Student: The target is a DUF6894 family protein from Novosphingobium, and the binder is a nanobody. Residues are numbered sequentially along each chain.
Target sequence: MPTYYFDIYNGEAAPDLTGTELGNVQEARVMAVRFLGQVLLEKADVIERNSCWRVEVSREDRQLLFSVTLAVEDRPVS
Starting nanobody: QVQLQESGGGLVQAGGSLRLSCAASGSIFRIYRMGWYRQAPGKQRELVAAIYDDGSIDYANSVKGRFTISRDNAANTVYLQMNSLKPEDTAVYYCNVILQILPSYEFDYWGQGTQVTVSS

In silico complex, binder last:
């Protein structure tokens, strides 16, 4: 089974040096989305201002396949 | 959200036994580690025992041979069997759970604590 790497960025980098064996890229997408869902559930009270969480997903060659981003974007006061 | 429900604490005579349990509920994908910490009055919180998803186990030296940690993965529950209890085991015992969805990030959860009191 291919190994997928999930690098997390939230103002700091948390590189994935371990990897996860998954059957296909769709499983990797589900895991990245599920992780960001957990971030939303756990950090709703503190995630408001200029928060950006990104998961970058790659395989063993470390080429980016896709990323998933959670961002809070403030609009100017009108 | 993950919530922890601890039980099994109480008052016991020295030499006696107690069994602590902690059930994790909520949006649980994968529990990497479950464990028990304790804090006596005026002391820092210390690790008592931890059990990992691969089955490996850590014990504090002060409890080796007397305490046994185990987990029921189907119930997301961790147990601490405490035998040959001593007055120095008196503390608040806290359940700790580490949830890991991606390898590079851990979600850390703590129970409210359960009092264990060992009388002479």
């Amino acid at each position: 089974m291919p190994t997928y790497y999930f690098d997390i960025y939230n103002g700091e980098a948390a590189p994935d040096l371990t990897g996860t064996e998954l059957g296909n890229v769709q499983e990797a997408r589900v895991m990245a989305v599920r992780f960001l869902g957990q971030v939303l559930l756990e950090k709703a009270d503190v995630i408001e201002r200029n928060s950006c969480w990104r998961v970058e997903v790659s395989r063993e060659d470390r080429q980016l396949l896709f990323s998933v981003t959670l961002a809070v974007e403030d609009r100017p006061v009108s | 959200q993950v919530q922890l429900q601890e039980s099994g604490g109480g008052l016991v005579q020295a030499g006696g036994s107690l069994r602590l349990s902690c059930a994790a509920s909520g949006s649980i994908f994968r529990i990497y580690r479950m464990g028990w910490y304790r804090q006596a009055p005026g002391k820092q919180r210390e690790l008592v025992a931890a059990i990992y998803d691969d089955g490996s186990i850590d014990y504090a030296n002060s409890v080796k041979g007397r305490f046994t940690i185990s987990r029921d993965n189907a119930a997301n529950t961790v147990y601490l069997q405490m035998n040959s209890l001593k007055p120095e085991d008196t503390a608040v015992y806290y359940c700790n759970v580490i949830l890991q969805i991606l390898p590079s990030y851990e979600f850390d959860y703590w129970g409210q604590g359960t009092q264990v009191t060992v009388s002479s």

Tutor: Structures and outcomes here are all computed: they give a structure prediction model's view of the interface, not a laboratory result.

Student: Take P103V, S104K and Y109N together, all in CDR3. Pro103 packs on the target's Asp16; Ser104 hydrogen-bonds to the backbone of the target's Phe6 and packs on Ala14 and Asp16; Tyr109 hydrogen-bonds to Gln38 and Glu42. How would binding shift?

Tutor: It would probably weaken, by a large predicted margin, so the start remains the best design so far. The model finds no clear placement for the new side chains. Lys104's charge should suit Asp16, so charge alone doesn't explain the loss; the three edits can't be separated.

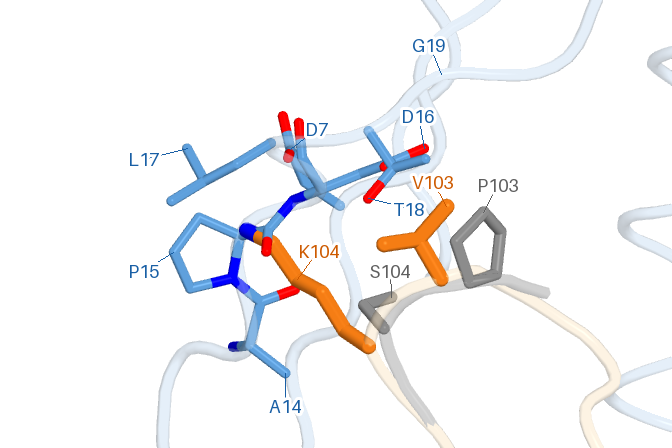
P103V and S104K laid onto the earlier design's pose, with the old side chains gray, the new ones orange and target residues including Ala14, Pro15 and Asp16 blue. Here and below, any dashes link polar atoms that lie close in one sampled model; only those that persist from model to model count as bonds in the text.

Student: Does F29M with L102R and F107I make the binder stick better? Phe29, in CDR1, packs on the target's Arg34. In CDR3, Leu102 sits among Phe6, Ile8, Met31, Phe35 and Val55, and Phe107 packs on Phe35, Gln38, Val39 and Glu42.

Tutor: No, predicted binding gets much worse, and the start is kept. No reliable contacts can be read for the mutant. A likely contributor is Arg102, which brings charge into a mostly greasy pocket.

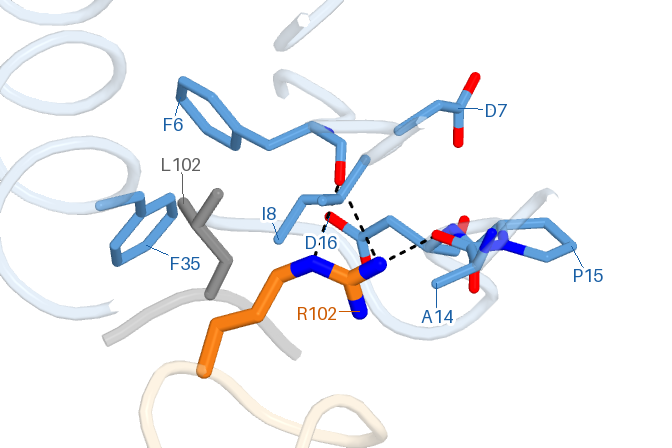
L102R beside target residues including Phe6, Ile8 and Phe35.

Student: Is the S27F, I101F, Y109T mutant predicted to bind more strongly? Ser27 in CDR1 only grazes the target's Gln38 and Leu41, Ile101 packs on Arg34, Phe35 and Gln38, and Tyr109 bonds to Gln38 and Glu42.

Tutor: No, it appears to bind far more weakly, so the start stands. The pose is too uncertain to assign new contacts. Perhaps the larger Phe101 fits poorly, or Thr109 misses the lost aromatic ring; the combination doesn't say which.

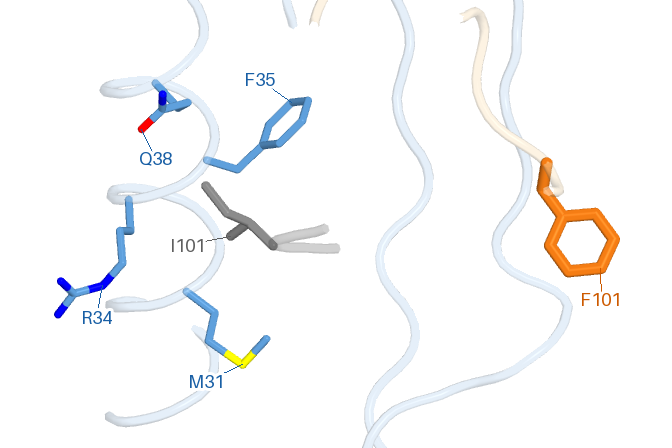
I101F laid onto the earlier design's pose, near the target's Met31, Arg34, Phe35 and Gln38.

Student: Do S27L, F29L and Y105F impair binding? Ser27 makes only light contact, Phe29 packs on the target's Arg34, and Tyr105 packs on Ile8, Phe35 and Trp53 while hydrogen-bonding to Lys43.

Tutor: Yes, binding is predicted to be impaired, plainly rather than drastically. The start is still the best design so far. The new contacts are unresolved, but Phe105 has no hydroxyl to bond with Lys43, which may be part of the cost.

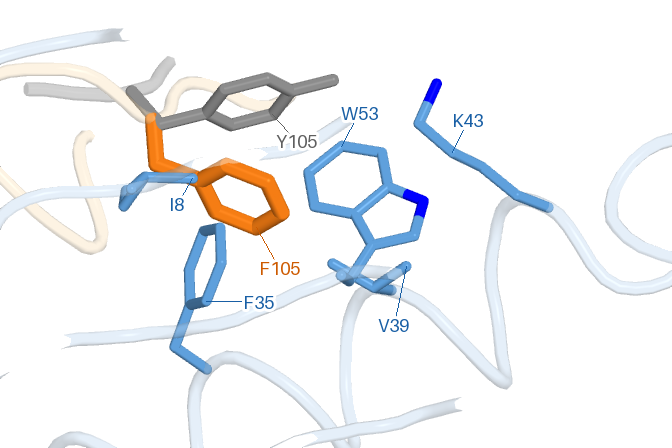
Y105F laid onto the earlier design's pose, near the target's Ile8, Phe35, Lys43 and Trp53.

Student: Any binding penalty from I101A plus L102Y? Ile101 covers the target's Arg34, Phe35 and Gln38, and Leu102 fills the pocket around Phe6, Ile8, Met31, Phe35 and Val55.

Tutor: Yes, a large predicted penalty; neither edit is kept. The model can't place either side chain with confidence. One reading is a size mismatch: Ala101 covers less surface, while Tyr102 is bulky for a spot that suits leucine.

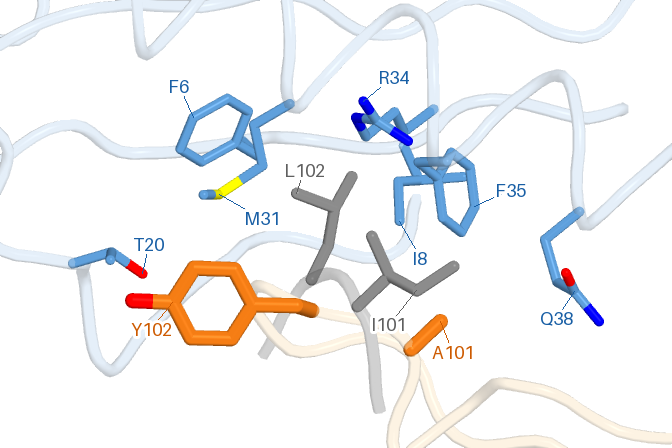
I101A and L102Y beside target residues including Phe6, Ile8, Met31 and Phe35.

Student: Comment on S104P with E106G. Ser104 bonds to the backbone of the target's Phe6 and packs on Ala14 and Asp16. Glu106 has no steady contact with the target.

Tutor: The pair strongly disfavours binding in the prediction, so the start is retained. No dependable contacts emerge. Pro104 can't replace the serine's side-chain hydrogen bond, and proline and glycine both change a loop's flexibility, so the loop's shape may suffer.

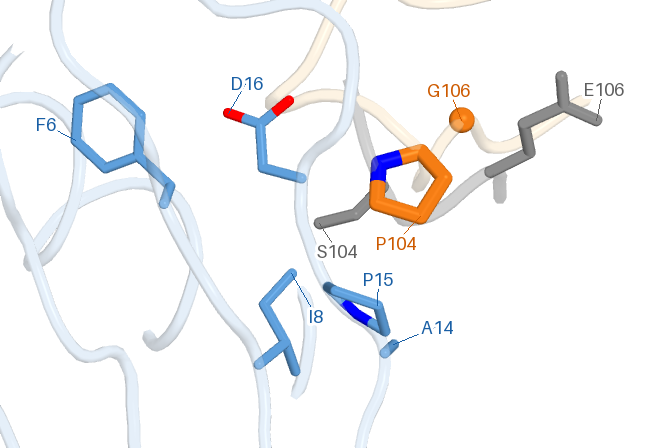
S104P and E106G, with the target's Phe6, Ile8, Ala14, Pro15 and Asp16.

Student: How would binding shift with L99I and Y109N? Leu99 only brushes the target's Gln38, while Tyr109 bonds to Gln38 and Glu42.

Tutor: It would probably not shift, so the start is kept. Ile99 now packs on Gln38, but Asn109 has only slight contact with Glu42. The binder's Gln1 gains a backbone-to-backbone hydrogen bond with the target's Leu41, and Ser27 packs there too; Pro103 loses Asp16 and Ser104 loses Ala14. Gains and losses may roughly cancel.

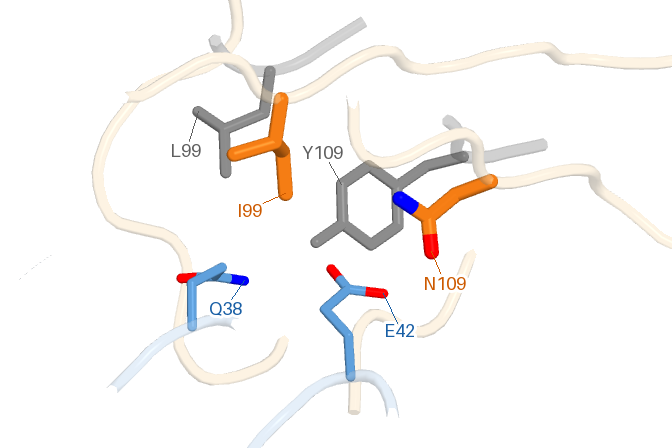
L99I and Y109N near the target's Gln38 and Glu42.

Student: Do I101V and S104T together improve binding? Ile101 packs on the target's Arg34, Phe35 and Gln38; Ser104 bonds to the Phe6 backbone and packs on Ala14 and Asp16.

Tutor: No, predicted binding is worse, and the start stays. Val101 still packs on Arg34 and Phe35 but loses Gln38. Thr104 keeps Asp16 but loses the hydrogen bond and Ala14, and Pro103 drops its contact with Asp16. Valine's shorter side chain probably explains the reduced reach at 101.

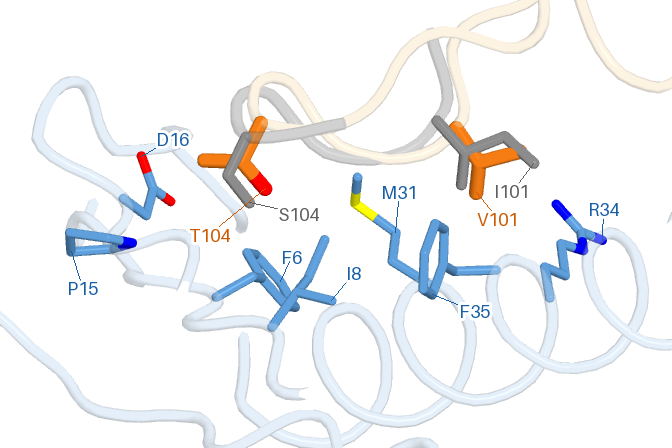
I101V and S104T, with target residues including Phe6, Asp16, Arg34 and Phe35.

Student: Is the L99Y, I101L, L102E mutant predicted to bind more strongly? Leu99 barely meets the target's Gln38, Ile101 packs on Arg34, Phe35 and Gln38, and Leu102 occupies the greasy pocket.

Tutor: No, it appears much weaker, and nothing is carried forward. Its contacts can't be read with confidence. Glu102 is the likeliest problem, since a negative charge is poorly matched to Phe6, Ile8, Met31, Phe35 and Val55, though the edits come as a set.

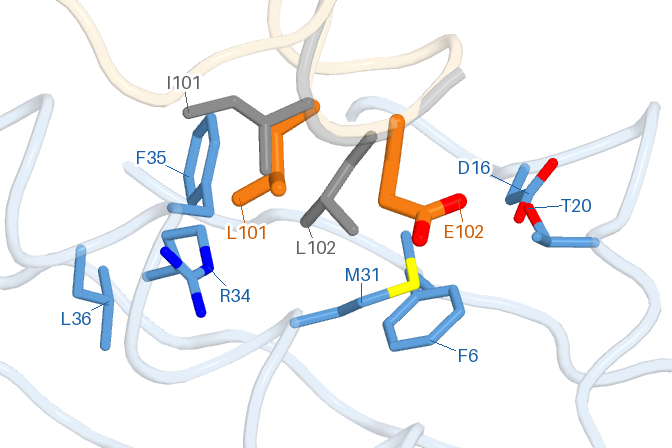
I101L and L102E laid onto the earlier design's pose, near target residues including Phe6, Met31, Arg34 and Phe35.

Student: Do F29Y, Y105S and F107K impair binding? Phe29 packs on the target's Arg34, Tyr105 on Ile8, Phe35 and Trp53 with a bond to Lys43, and Phe107 on Phe35, Gln38, Val39 and Glu42.

Tutor: Yes, severely, by prediction; the start is unchanged as the best. No clear new interface appears. Ser105 and Lys107 remove two aromatic rings that pack against the target, which probably matters, whatever Tyr29 adds or costs.

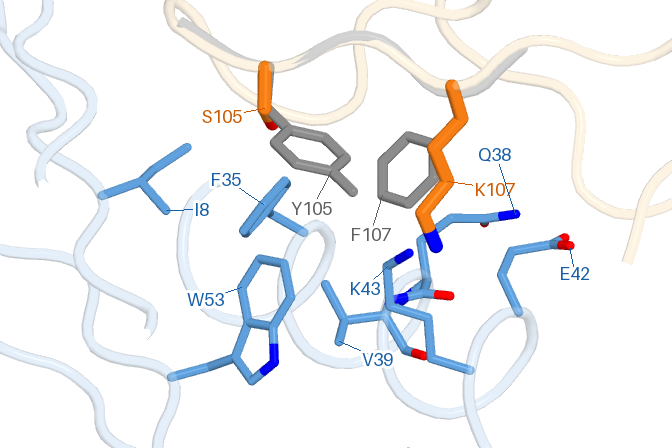
Y105S and F107K laid onto the earlier design's pose, near target residues including Phe35, Val39, Lys43 and Trp53.

Student: Any penalty from S27E, F29L and Y105N? Ser27 touches the target lightly, Phe29 packs on Arg34, and Tyr105 has its packing and its bond to Lys43.

Tutor: Yes, a large one is expected, so these edits are dropped. The model doesn't settle on contacts for them. Asn105 is polar but much smaller than tyrosine and has no ring, so lost packing near Ile8, Phe35 and Trp53 is a reasonable suspicion.

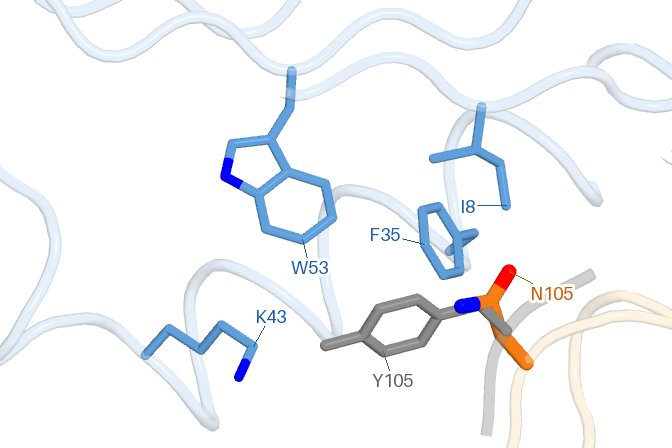
Y105N near the target's Ile8, Phe35, Lys43 and Trp53.

Student: Comment on L99M with I101R. Leu99 only brushes the target's Gln38, and Ile101 packs on Arg34, Phe35 and Gln38.

Tutor: The pair favours binding in the prediction. Both edits are carried forward, making this the best design so far. Arg101 keeps all three packing contacts and adds a hydrogen bond to Gln38; Met99 has no steady contact. Phe29 moves from Arg34 to Gln38, Leu102 loses Val55, and Pro103 loses Asp16. The added bond may help, even with the target's like-charged Arg34 nearby, but the edits aren't separated.

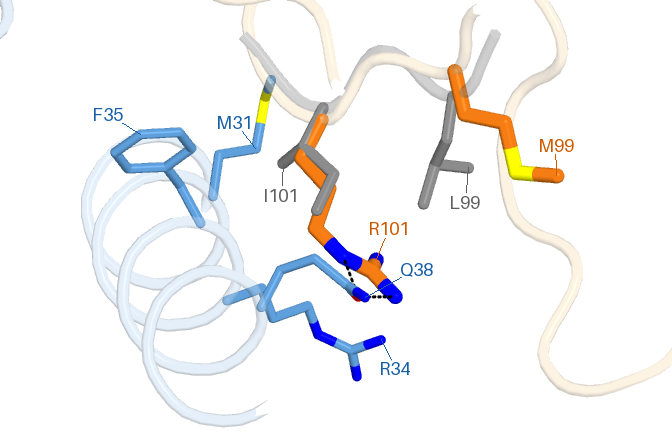
L99M and I101R near the target's Met31, Arg34, Phe35 and Gln38.

Student: Working from that design, how would F29K and F107Y shift binding? Phe29 now packs on the target's Gln38, and Phe107 packs on Phe35, Gln38, Val39 and Glu42.

Tutor: It would likely weaken a great deal, so the Met99, Arg101 design is kept. No trustworthy contacts can be given. Lys29 trades a greasy ring for a charged chain, and Tyr107 adds a polar hydroxyl; either could hurt.

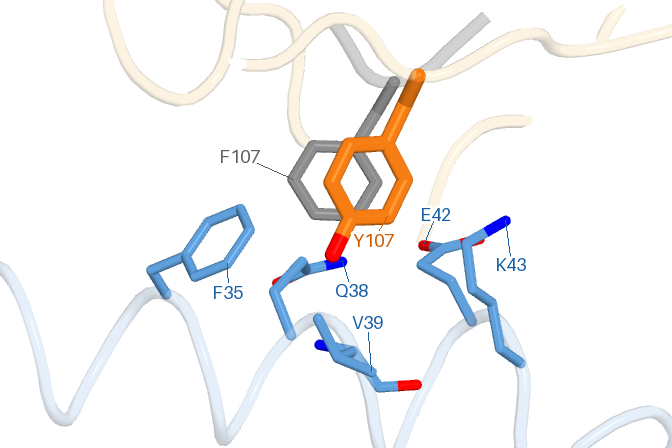
F107Y near the target's Phe35, Gln38, Val39, Glu42 and Lys43.

Student: Does R101L with S104R make it stick better? Arg101 packs on the target's Arg34, Phe35 and Gln38 and bonds to Gln38; Ser104 bonds to the Phe6 backbone and packs on Asp16.

Tutor: No, predicted binding is worse, and neither edit is kept. Leu101 loses Arg34 and the Gln38 bond. Arg104 packs on Ala14, Pro15 and Asp16 and bonds to the Pro15 backbone, while Ser27 and Ile28 gain bonds to Arg34. Yet Tyr105 loses Lys43 and Phe107 loses Phe35. With contacts both gained and lost, the cause stays unclear.

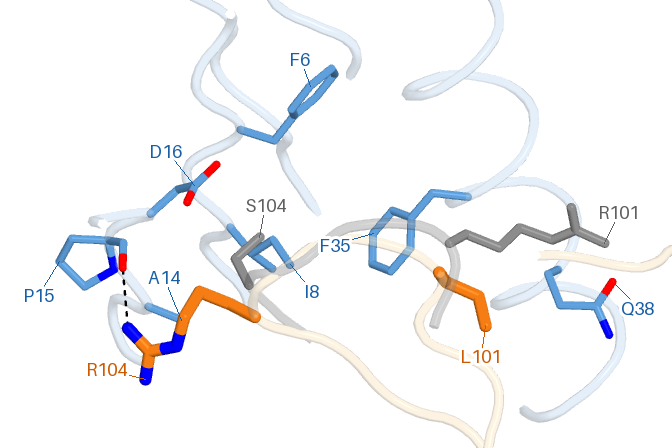
R101L and S104R, with target residues including Ala14, Pro15, Asp16 and Gln38.

Student: Is the R101I, S104A mutant predicted to bind more strongly than the best design so far? The old contacts are the same as in the previous question.

Tutor: No, it appears comparable, so Arg101 and Ser104 stay. Ile101 keeps its packing without the Gln38 bond, and Ala104 packs on Ala14 but loses the Phe6 bond. Tyr105 also loses Lys43. Against that, Met99 packs on Gln38 and Ser27 bonds to it, which may balance the account.

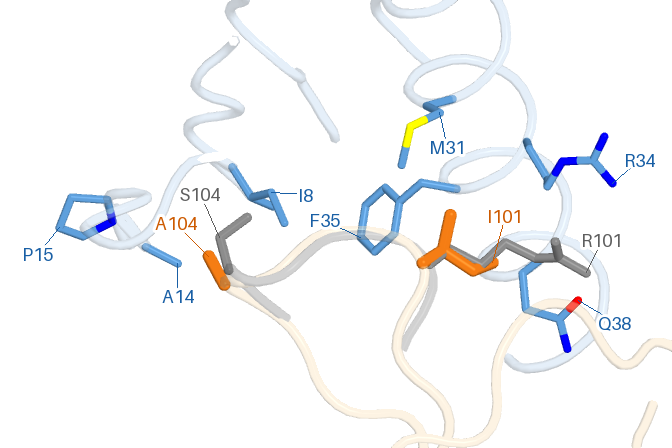
R101I and S104A, with target residues including Ala14, Arg34, Phe35 and Gln38.

Student: Do R101I and S104A impair binding when Y109F joins them? Tyr109 currently packs on and hydrogen-bonds to the target's Glu42.

Tutor: No, binding is predicted to improve, and all three edits are carried forward as the new best. Ile101 keeps its packing, Ala104 packs on Ala14 and Asp16, and Phe109 still packs on Glu42 without the bond. Val2's backbone now bonds to Glu42. The previous mutant differs only by Y109F, so that edit appears to help in this setting, though the contacts don't fully show why.

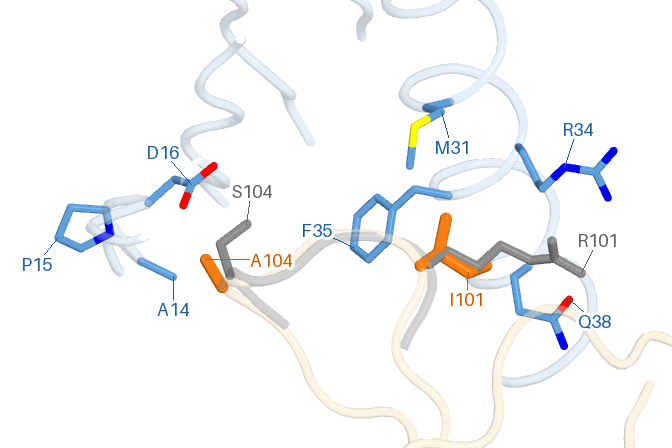
R101I and S104A, with target residues including Ala14, Asp16, Arg34 and Gln38.

Student: Any penalty from F107V and F109V on this design? Phe107 packs on the target's Phe35, Gln38 and Val39, and Phe109 on Glu42.

Tutor: Yes, a large predicted penalty, so both phenylalanines stay. Val107 reaches only Glu42, Val109 has no steady contact, and the Val2 and Ser27 hydrogen bonds disappear. Valine is smaller and lacks a ring, which probably costs packing.

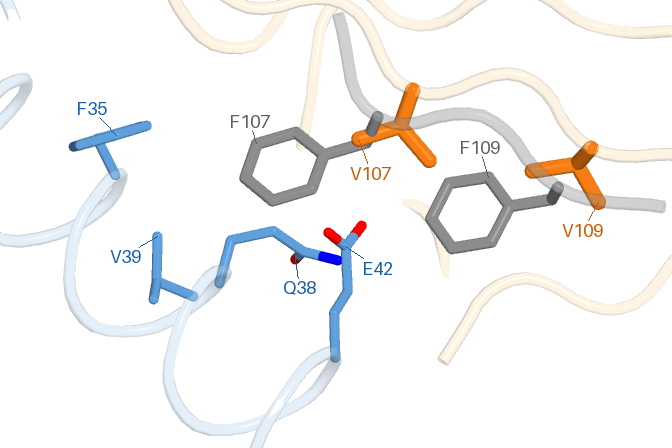
F107V and F109V near the target's Phe35, Gln38, Val39 and Glu42.

Student: Which design ends up best?

Tutor: The one carrying L99M, S104A and Y109F relative to the start, with Ile101 restored. It is predicted to be far better than the start, with moderate confidence in its interface.
Final nanobody: QVQLQESGGGLVQAGGSLRLSCAASGSIFRIYRMGWYRQAPGKQRELVAAIYDDGSIDYANSVKGRFTISRDNAANTVYLQMNSLKPEDTAVYYCNVIMQILPAYEFDFWGQGTQVTVSS

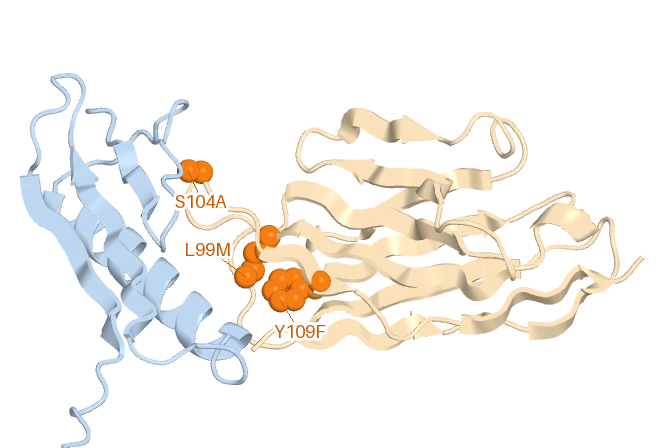
The whole final complex, target pale blue and binder pale orange, with side chains that differ from the start as orange spheres.

Student: So what does this target want from a binder?

Tutor: The predictions favor a greasy, aromatic CDR3. Leu102 suits the pocket of Phe6, Ile8, Met31, Phe35 and Val55; arginine, glutamate and tyrosine there all come with large losses. Tyr105 offers a ring plus a polar tip for Lys43, and its replacements all sit in weaker mutants. Phe107 looks equally worth keeping: isoleucine, valine, tyrosine and lysine all accompany large losses.

At 101, isoleucine and arginine both appear in good designs, while alanine, valine, leucine and phenylalanine appear only in weaker ones. At 104, keep it small: serine and alanine serve, whereas threonine, proline, lysine and arginine accompany losses. Phenylalanine is favored at 109, and Phe29 is best left alone. Most edits were made in groups, so these are leanings, not proof about single residues.